The starting design is a nanobody (VHH) of 116 residues, modelled against a target lipoprotein, where it lies across strands and their neighbouring helices. All structures and outcomes here are computed rather than measured, with effects on binding judged by scoring predicted complexes.

Target sequence: MTQHLMTPVKVNAITAMAMAFALTCQAQTPEKSPEPSVDRMPVKDARVLMVMALQAPDGQAHGTLTGESADAISQRFKANTPISIDVTTDKRYRQPGCSRLKVTFWQDGVWLPGAQAPRKQSIEFGINYCLDGMPPKSLQ

Starting design: QLQLVESGGGLVQAGGSMRLSCAASGTIGFYVVGWHRQAPGKQRELVAKILFDLTDYDDSVKGRFTISRDNTKNTVYLQMNSLKVEDTAVYYCAAAYGGSSDKEYWGQGTQVTVSS

Numbering is sequential along each chain and follows no antibody scheme. The binder's first two loops, CDR1 and CDR2, supply most of a largely hydrophobic interface. In CDR1, Phe30 reaches from the target's helical Ile73 to strand residues including Phe105 and Ile123. In CDR2, Leu51, Phe52 and Leu54 gather around target Phe105, while Lys49 and Asp56 lie against target Phe125. CDR3 makes little contact.

Each candidate is made from the best design so far, called the working design, and is compared with it.

The first candidate, L54S + S101P + D102G, is far inferior by the score. Binder Leu54 ordinarily sits among the target's Ala46, Met50, Val103, Phe105 and Phe125, whereas Ser101 and Asp102 in CDR3 have no stable contact. The variant cannot be placed reliably, so its contacts are unknown. Losing the leucine is the likeliest cause, although this candidate alone cannot separate the substitutions.

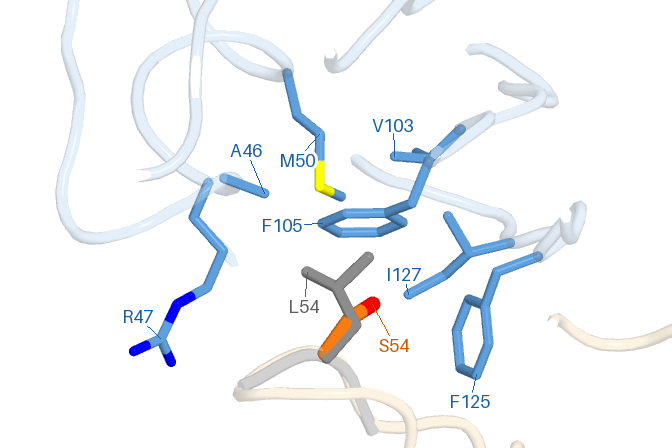
L54S is overlaid on the earlier pose, with the old side chain gray, the new one orange and target residues, including Met50, Val103, Phe105 and Phe125, blue. Only one of the repeated predictions is pictured each time, with dashes for its possible hydrogen bonds; only those that persist from model to model count as bonds in the text.

L54S by itself is far less likely to bind, by the model. Again no dependable pose emerges, so this substitution is enough to do the damage. Serine is short and polar, and presumably cannot fill the nonpolar pocket that leucine occupies between helix and strands.

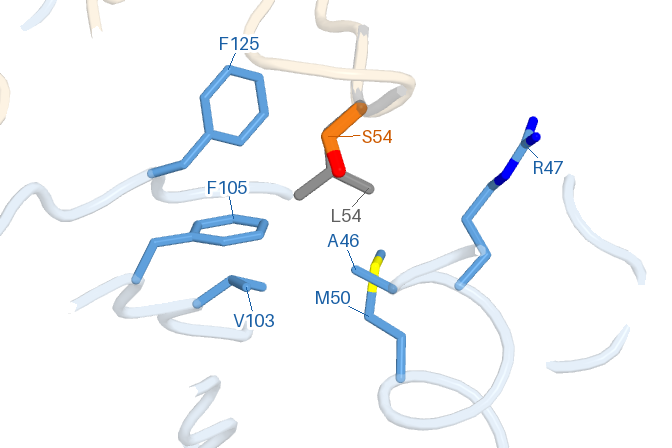
L54S is laid onto the earlier pose among target Ala46, Met50, Val103, Phe105 and Phe125.

K49W + Y97S + D102I is also far inferior by the score. In the working design, Lys49 rests on target Phe125 and hydrogen-bonds to the backbone of Gly126. Binder Tyr97 only grazes target Leu112, and Asp102 has no regular partner. The variant's placement is uncertain, but a rigid, bulky tryptophan may be unable to reproduce what the flexible lysine does at the strand.

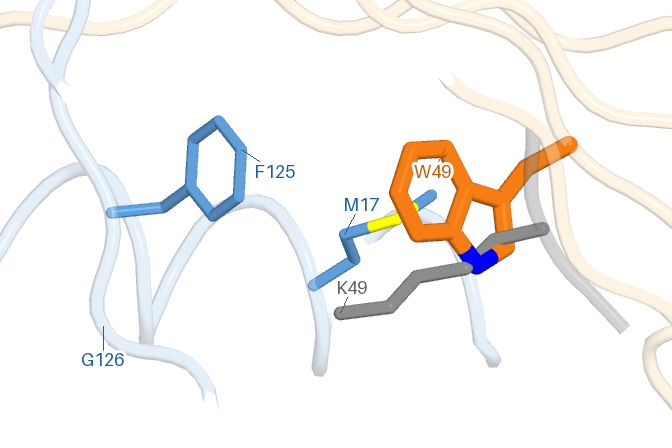
K49W is shown beside target Met17, Phe125 and Gly126.

With G29L + T55P + K103P, the model finds binding much less likely. The replaced residues contribute little directly: Gly29 brushes target Ile73, Thr55 brushes target Phe125 and Ile127, and Lys103 holds no contact. With no trustworthy new pose, contacts do not explain the result. One possibility is that proline, which restricts the backbone and lacks an amide hydrogen, distorts a loop.

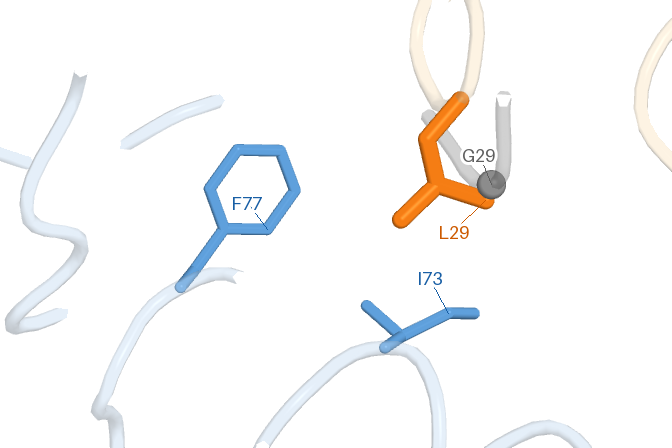
G29L is shown with target Ile73 and Phe77.

The score places T55P + G99S + E104D far below the working design. Pro55 stays in marginal contact with target Phe125 and Ile127 and now skims Arg47. Position 99 still only grazes target Ser122, and position 104 remains unengaged. The pose moves, however, and binder Phe30 loses target Trp106 while binder Leu54 loses target Ala46. A proline next to Leu54 is again a suspect, though its effect is not isolated.

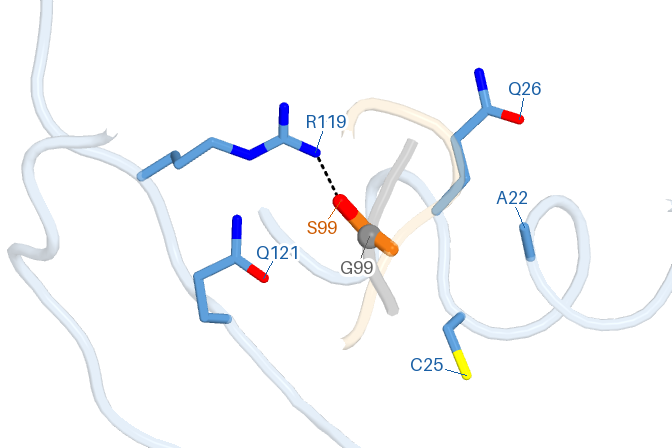
G99S is shown with target Ala22, Cys25, Gln26, Arg119 and Gln121.

The single substitution F52S is inferior by the score. Binder Phe52 lies against target Leu65, Ile73 and Phe105, and serine keeps none of these contacts. As the binder shifts, its Asp53 and Asp56 form salt bridges with target Arg47 and Arg100 respectively, while its Phe30 and Val32 lose some of their former partners. The new charge pairs apparently do not repay the lost packing, and the starting sequence remains the working design.

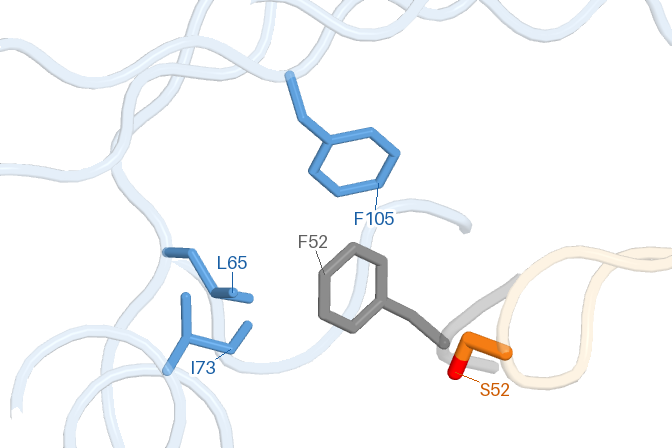
F52S is shown against target Leu65, Ile73 and Phe105.

D53S + Y97S is superior by the score. Binder Asp53 hydrogen-bonds to the backbone of target Ala46, but it also holds a negative charge close to target Asp45. Ser53 is neutral and hydrogen-bonds to Asp45 instead. Position 97 trades a glancing contact with target Leu112 for one with Ile123, and in the adjusted pose binder Phe30 reaches target Gln107. Relief of charge repulsion is a plausible explanation, but the credit belongs to the pair. Both substitutions enter the working design.

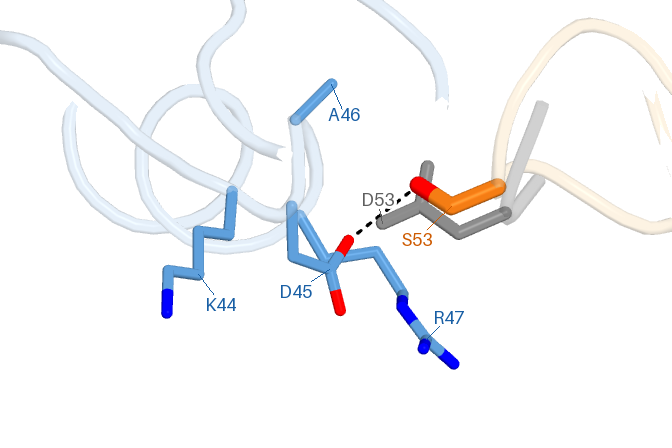
D53S is shown beside target Lys44, Asp45, Ala46 and Arg47.

S53D + T55P + S97Y is far less likely to bind, by the model. The restored Asp53 forms a salt bridge with target Arg47 but again sits near Asp45. Tyr97 settles against target Phe77 and Leu112, and Pro55 remains peripheral. Meanwhile binder Phe30 gains target Phe77 but loses Trp106, Gln107 and Ser122, and binder Lys49 approaches the like charge of target Arg100. This candidate amounts to the starting design with Pro55, so the loss may reflect the reversions, the proline or both.

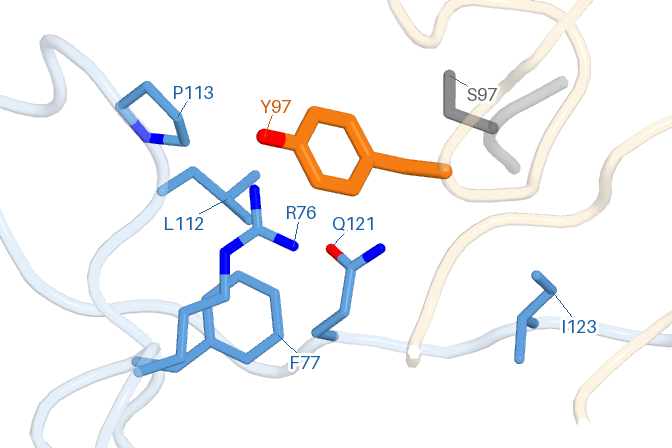
S97Y is shown among target residues including Phe77, Leu112, Gln121 and Ile123.

By the score, S53H + S97M is inferior. His53 gives up the hydrogen bond to target Asp45 and only brushes Lys44 and Arg47, while Met97 makes faint contact with target Leu112, Gln121 and Ile123. The binder shifts, and its Asn71 loses a hydrogen bond to target Ser69. Neither larger side chain finds firm packing, which suggests that small serine suits at least one of these sites better.

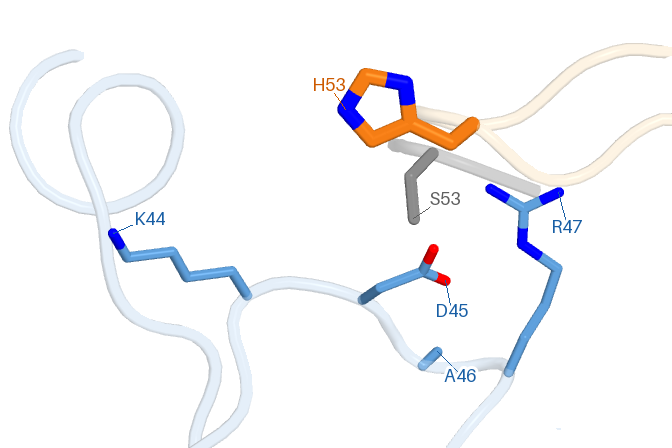
S53H is shown beside target Lys44, Asp45, Ala46 and Arg47.

G29I + V32I + D102F is more likely to bind, by the model. Where Gly29 hardly reaches target Ile73, Ile29 packs against both Ile73 and Phe77 on the helix. Ile32 keeps the valine's partners, target Ile123 and Phe125, and Phe102, like the aspartate before it, has no lasting contact. In the shifted pose, binder Phe30 exchanges target Trp106 and Gln107 for Phe77, and binder Asp59 meets target Pro135. Better hydrophobic cover of the helix is the most visible explanation, although no substitution is tested alone. All three are carried forward.

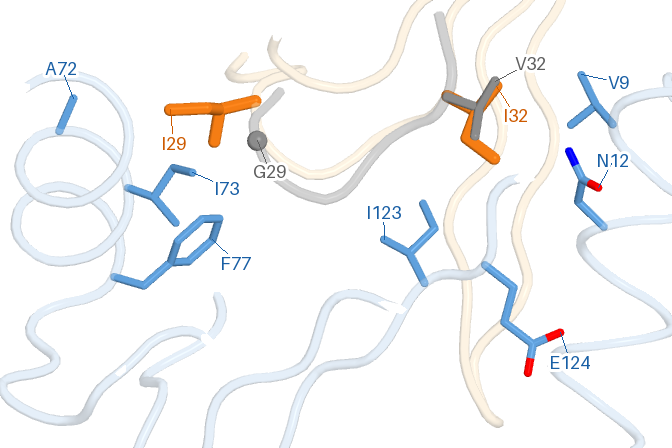
V32I and G29I are shown with target residues including Ala72, Ile73, Phe77 and Ile123.

F30H + D56Y + F102E proves far inferior by the score. Binder Phe30 spans target Ile73, Phe77, Gln121, Ser122 and Ile123, but His30 retains only Phe77. Tyr56 merely grazes target Phe125, where Asp56 lies against both Phe125 and Ile127, and Glu102 just reaches target Met6. A backbone hydrogen bond between binder Gly99 and target Ser122 also disappears. The smaller, more polar histidine seems a poor bridge between helix and strand, though the loss at position 56 may matter too.

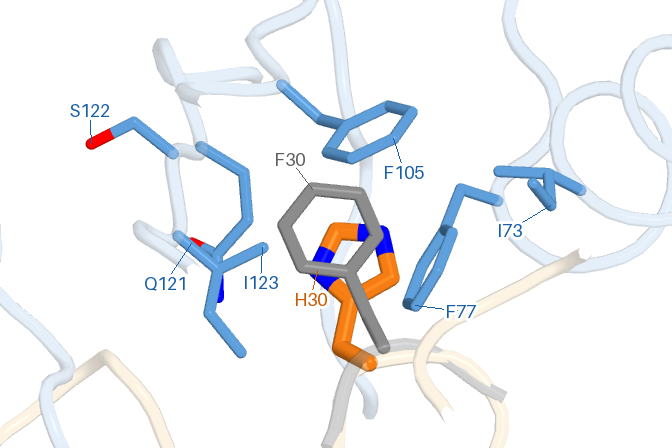
F30H is shown among target Ile73, Phe77, Phe105 and Gln121 to Ile123.

L51Y makes binding much less likely, by the model. Tyrosine touches the same target residues as leucine, Phe105, Ile123 and Phe125, but the binder moves around it. Binder Ile29 loses target Ile73 and Phe77, and binder Phe30 slips from Phe77 to Arg76. New contacts from binder Phe52 to target Leu65 and Ser69 do not compensate. The larger ring probably displaces CDR1 from its seat on the helix: a substitution can keep its own partners and still disturb those of another loop.

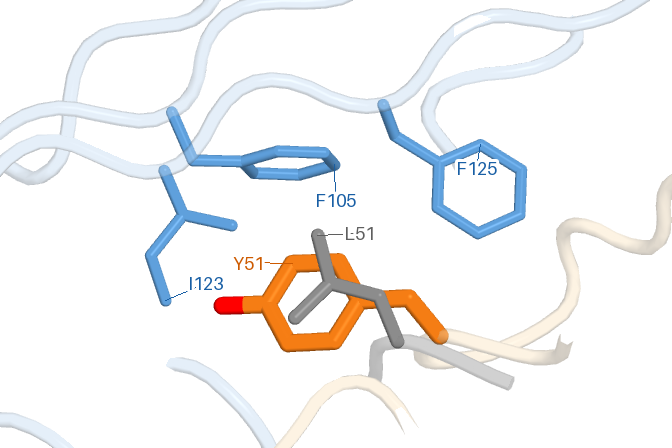
L51Y is shown against target Phe105, Ile123 and Phe125.

The candidate T27Q + F30H is far inferior by the score. It alters both Thr27, which rests on target Arg76, and the Phe30 bridge between helix and strand, and it yields no reliable pose. Two poor candidates now share His30, which strengthens the case for phenylalanine without excluding a cost from Gln27.

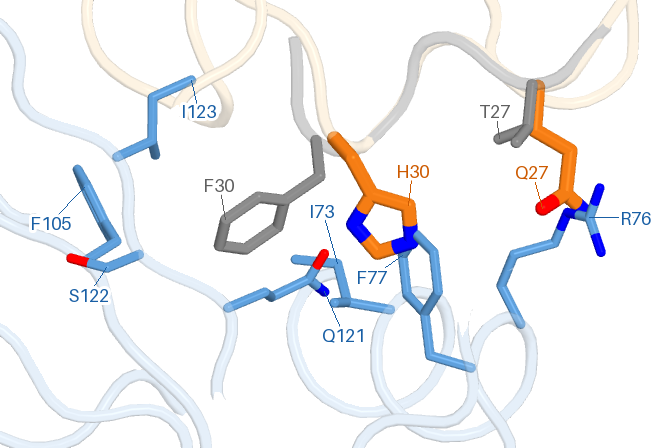
F30H and T27Q are laid onto the earlier pose near target Ile73, Arg76, Phe77 and Ile123.

For I29G + L54S + E104L, the model makes binding far less likely. Glycine removes the side chain covering target Ile73 and Phe77, and serine replaces the leucine that meets target Ala46, Val103, Phe105 and Phe125. Binder Glu104 has only a slight contact with target Met6 to lose. No convincing pose is found. Given its earlier effect alone, L54S could well account for the result.

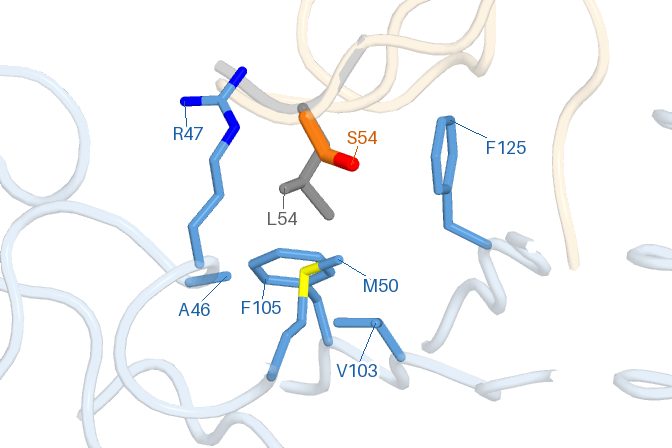
L54S is overlaid on the earlier pose beside target Ala46, Val103, Phe105 and Phe125.

K103Y is superior by the score. Neither lysine nor tyrosine has a steady hold on the target here, so the benefit appears indirect. The pose shifts, and the backbone hydrogen bond from binder Gly99 to target Ser122 gives way to a new arrangement. Binder Gly98 and Ser100 both form backbone-to-backbone hydrogen bonds with target Glu124, and Ser100 also bonds to the backbone of target Gly126. Tyrosine may favor a CDR3 shape that lies along this strand. It joins the working design.

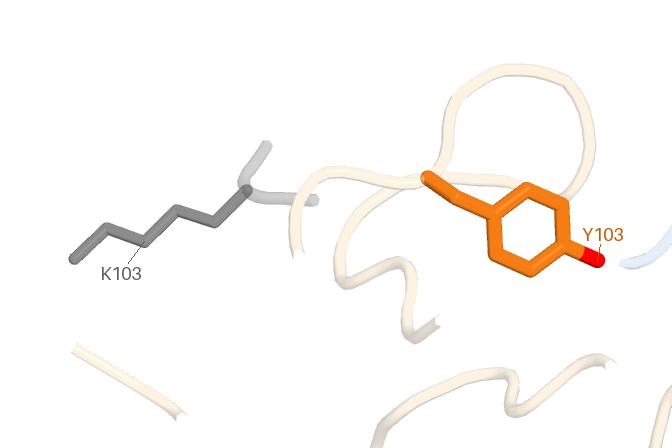
K103Y is shown with the old binder laid onto the new pose and no target residue near enough to draw.

I29L + S97Y + Y103P is less likely to bind, by the model. Leu29 keeps target Ala72 and Ile73 but loses Phe77. Tyr97 gains a hydrogen bond to target Gln121, and binder Ser53 recovers one to target Asp45 that the working design now lacks. Pro103 has no stable contact, yet the bonds from binder Gly98 and Ser100 to the target strand vanish. This fits the idea that position 103 shapes CDR3, although the altered branching at position 29 may share the blame. The working design is kept.

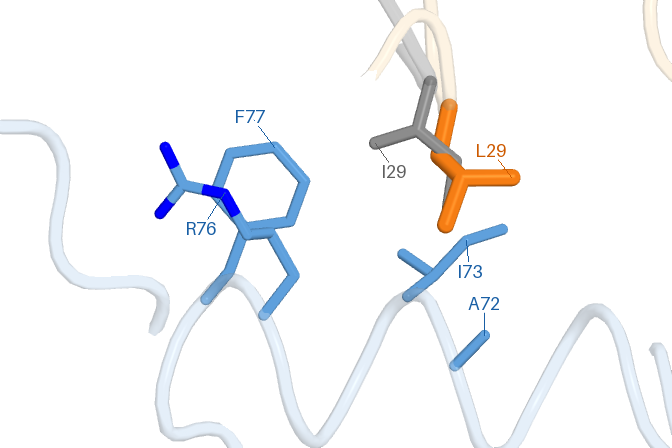
I29L is shown against target Ala72, Ile73, Arg76 and Phe77.

The best design overall therefore carries G29I + V32I + D53S + Y97S + D102F + K103Y. It is far superior to the starting design by the score, and its interface is predicted with confidence.

Final design: QLQLVESGGGLVQAGGSMRLSCAASGTIIFYIVGWHRQAPGKQRELVAKILFSLTDYDDSVKGRFTISRDNTKNTVYLQMNSLKVEDTAVYYCAAASGGSSFYEYWGQGTQVTVSS

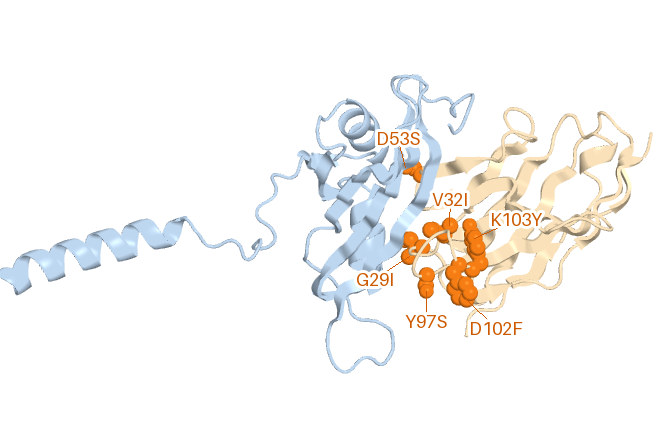
The whole final complex is shown with the target pale blue, the binder pale orange and the side chains that differ from the start as orange spheres.

Against this target, the predictions favor a closely fitted hydrophobic surface covering the target's helical Ile73 and Phe77 and its strand residues Val103, Phe105, Ile123 and Phe125. The clearest evidence, from single substitutions, lies in the binder's CDR2: leucine at 54 to fill the pocket, phenylalanine at 52 between helix and strand, and leucine rather than the bulkier tyrosine at 51. Combined substitutions support phenylalanine at 30, flanked by isoleucines at 29 and 32. They also argue for keeping binder Lys49 and Asp56 against target Phe125.

Around this core, the predictions favor a small neutral residue at binder position 53, near target Asp45, together with serine at 97. They also favor a CDR3 whose Gly98 and Ser100 bond to the target backbone at Glu124 and Gly126, an arrangement seen with tyrosine at 103. The changes to avoid are serine at 52 or 54 and tyrosine at 51, and, less certainly, histidine at 30, tryptophan at 49, a negative charge at 53 and proline at 55 or 103.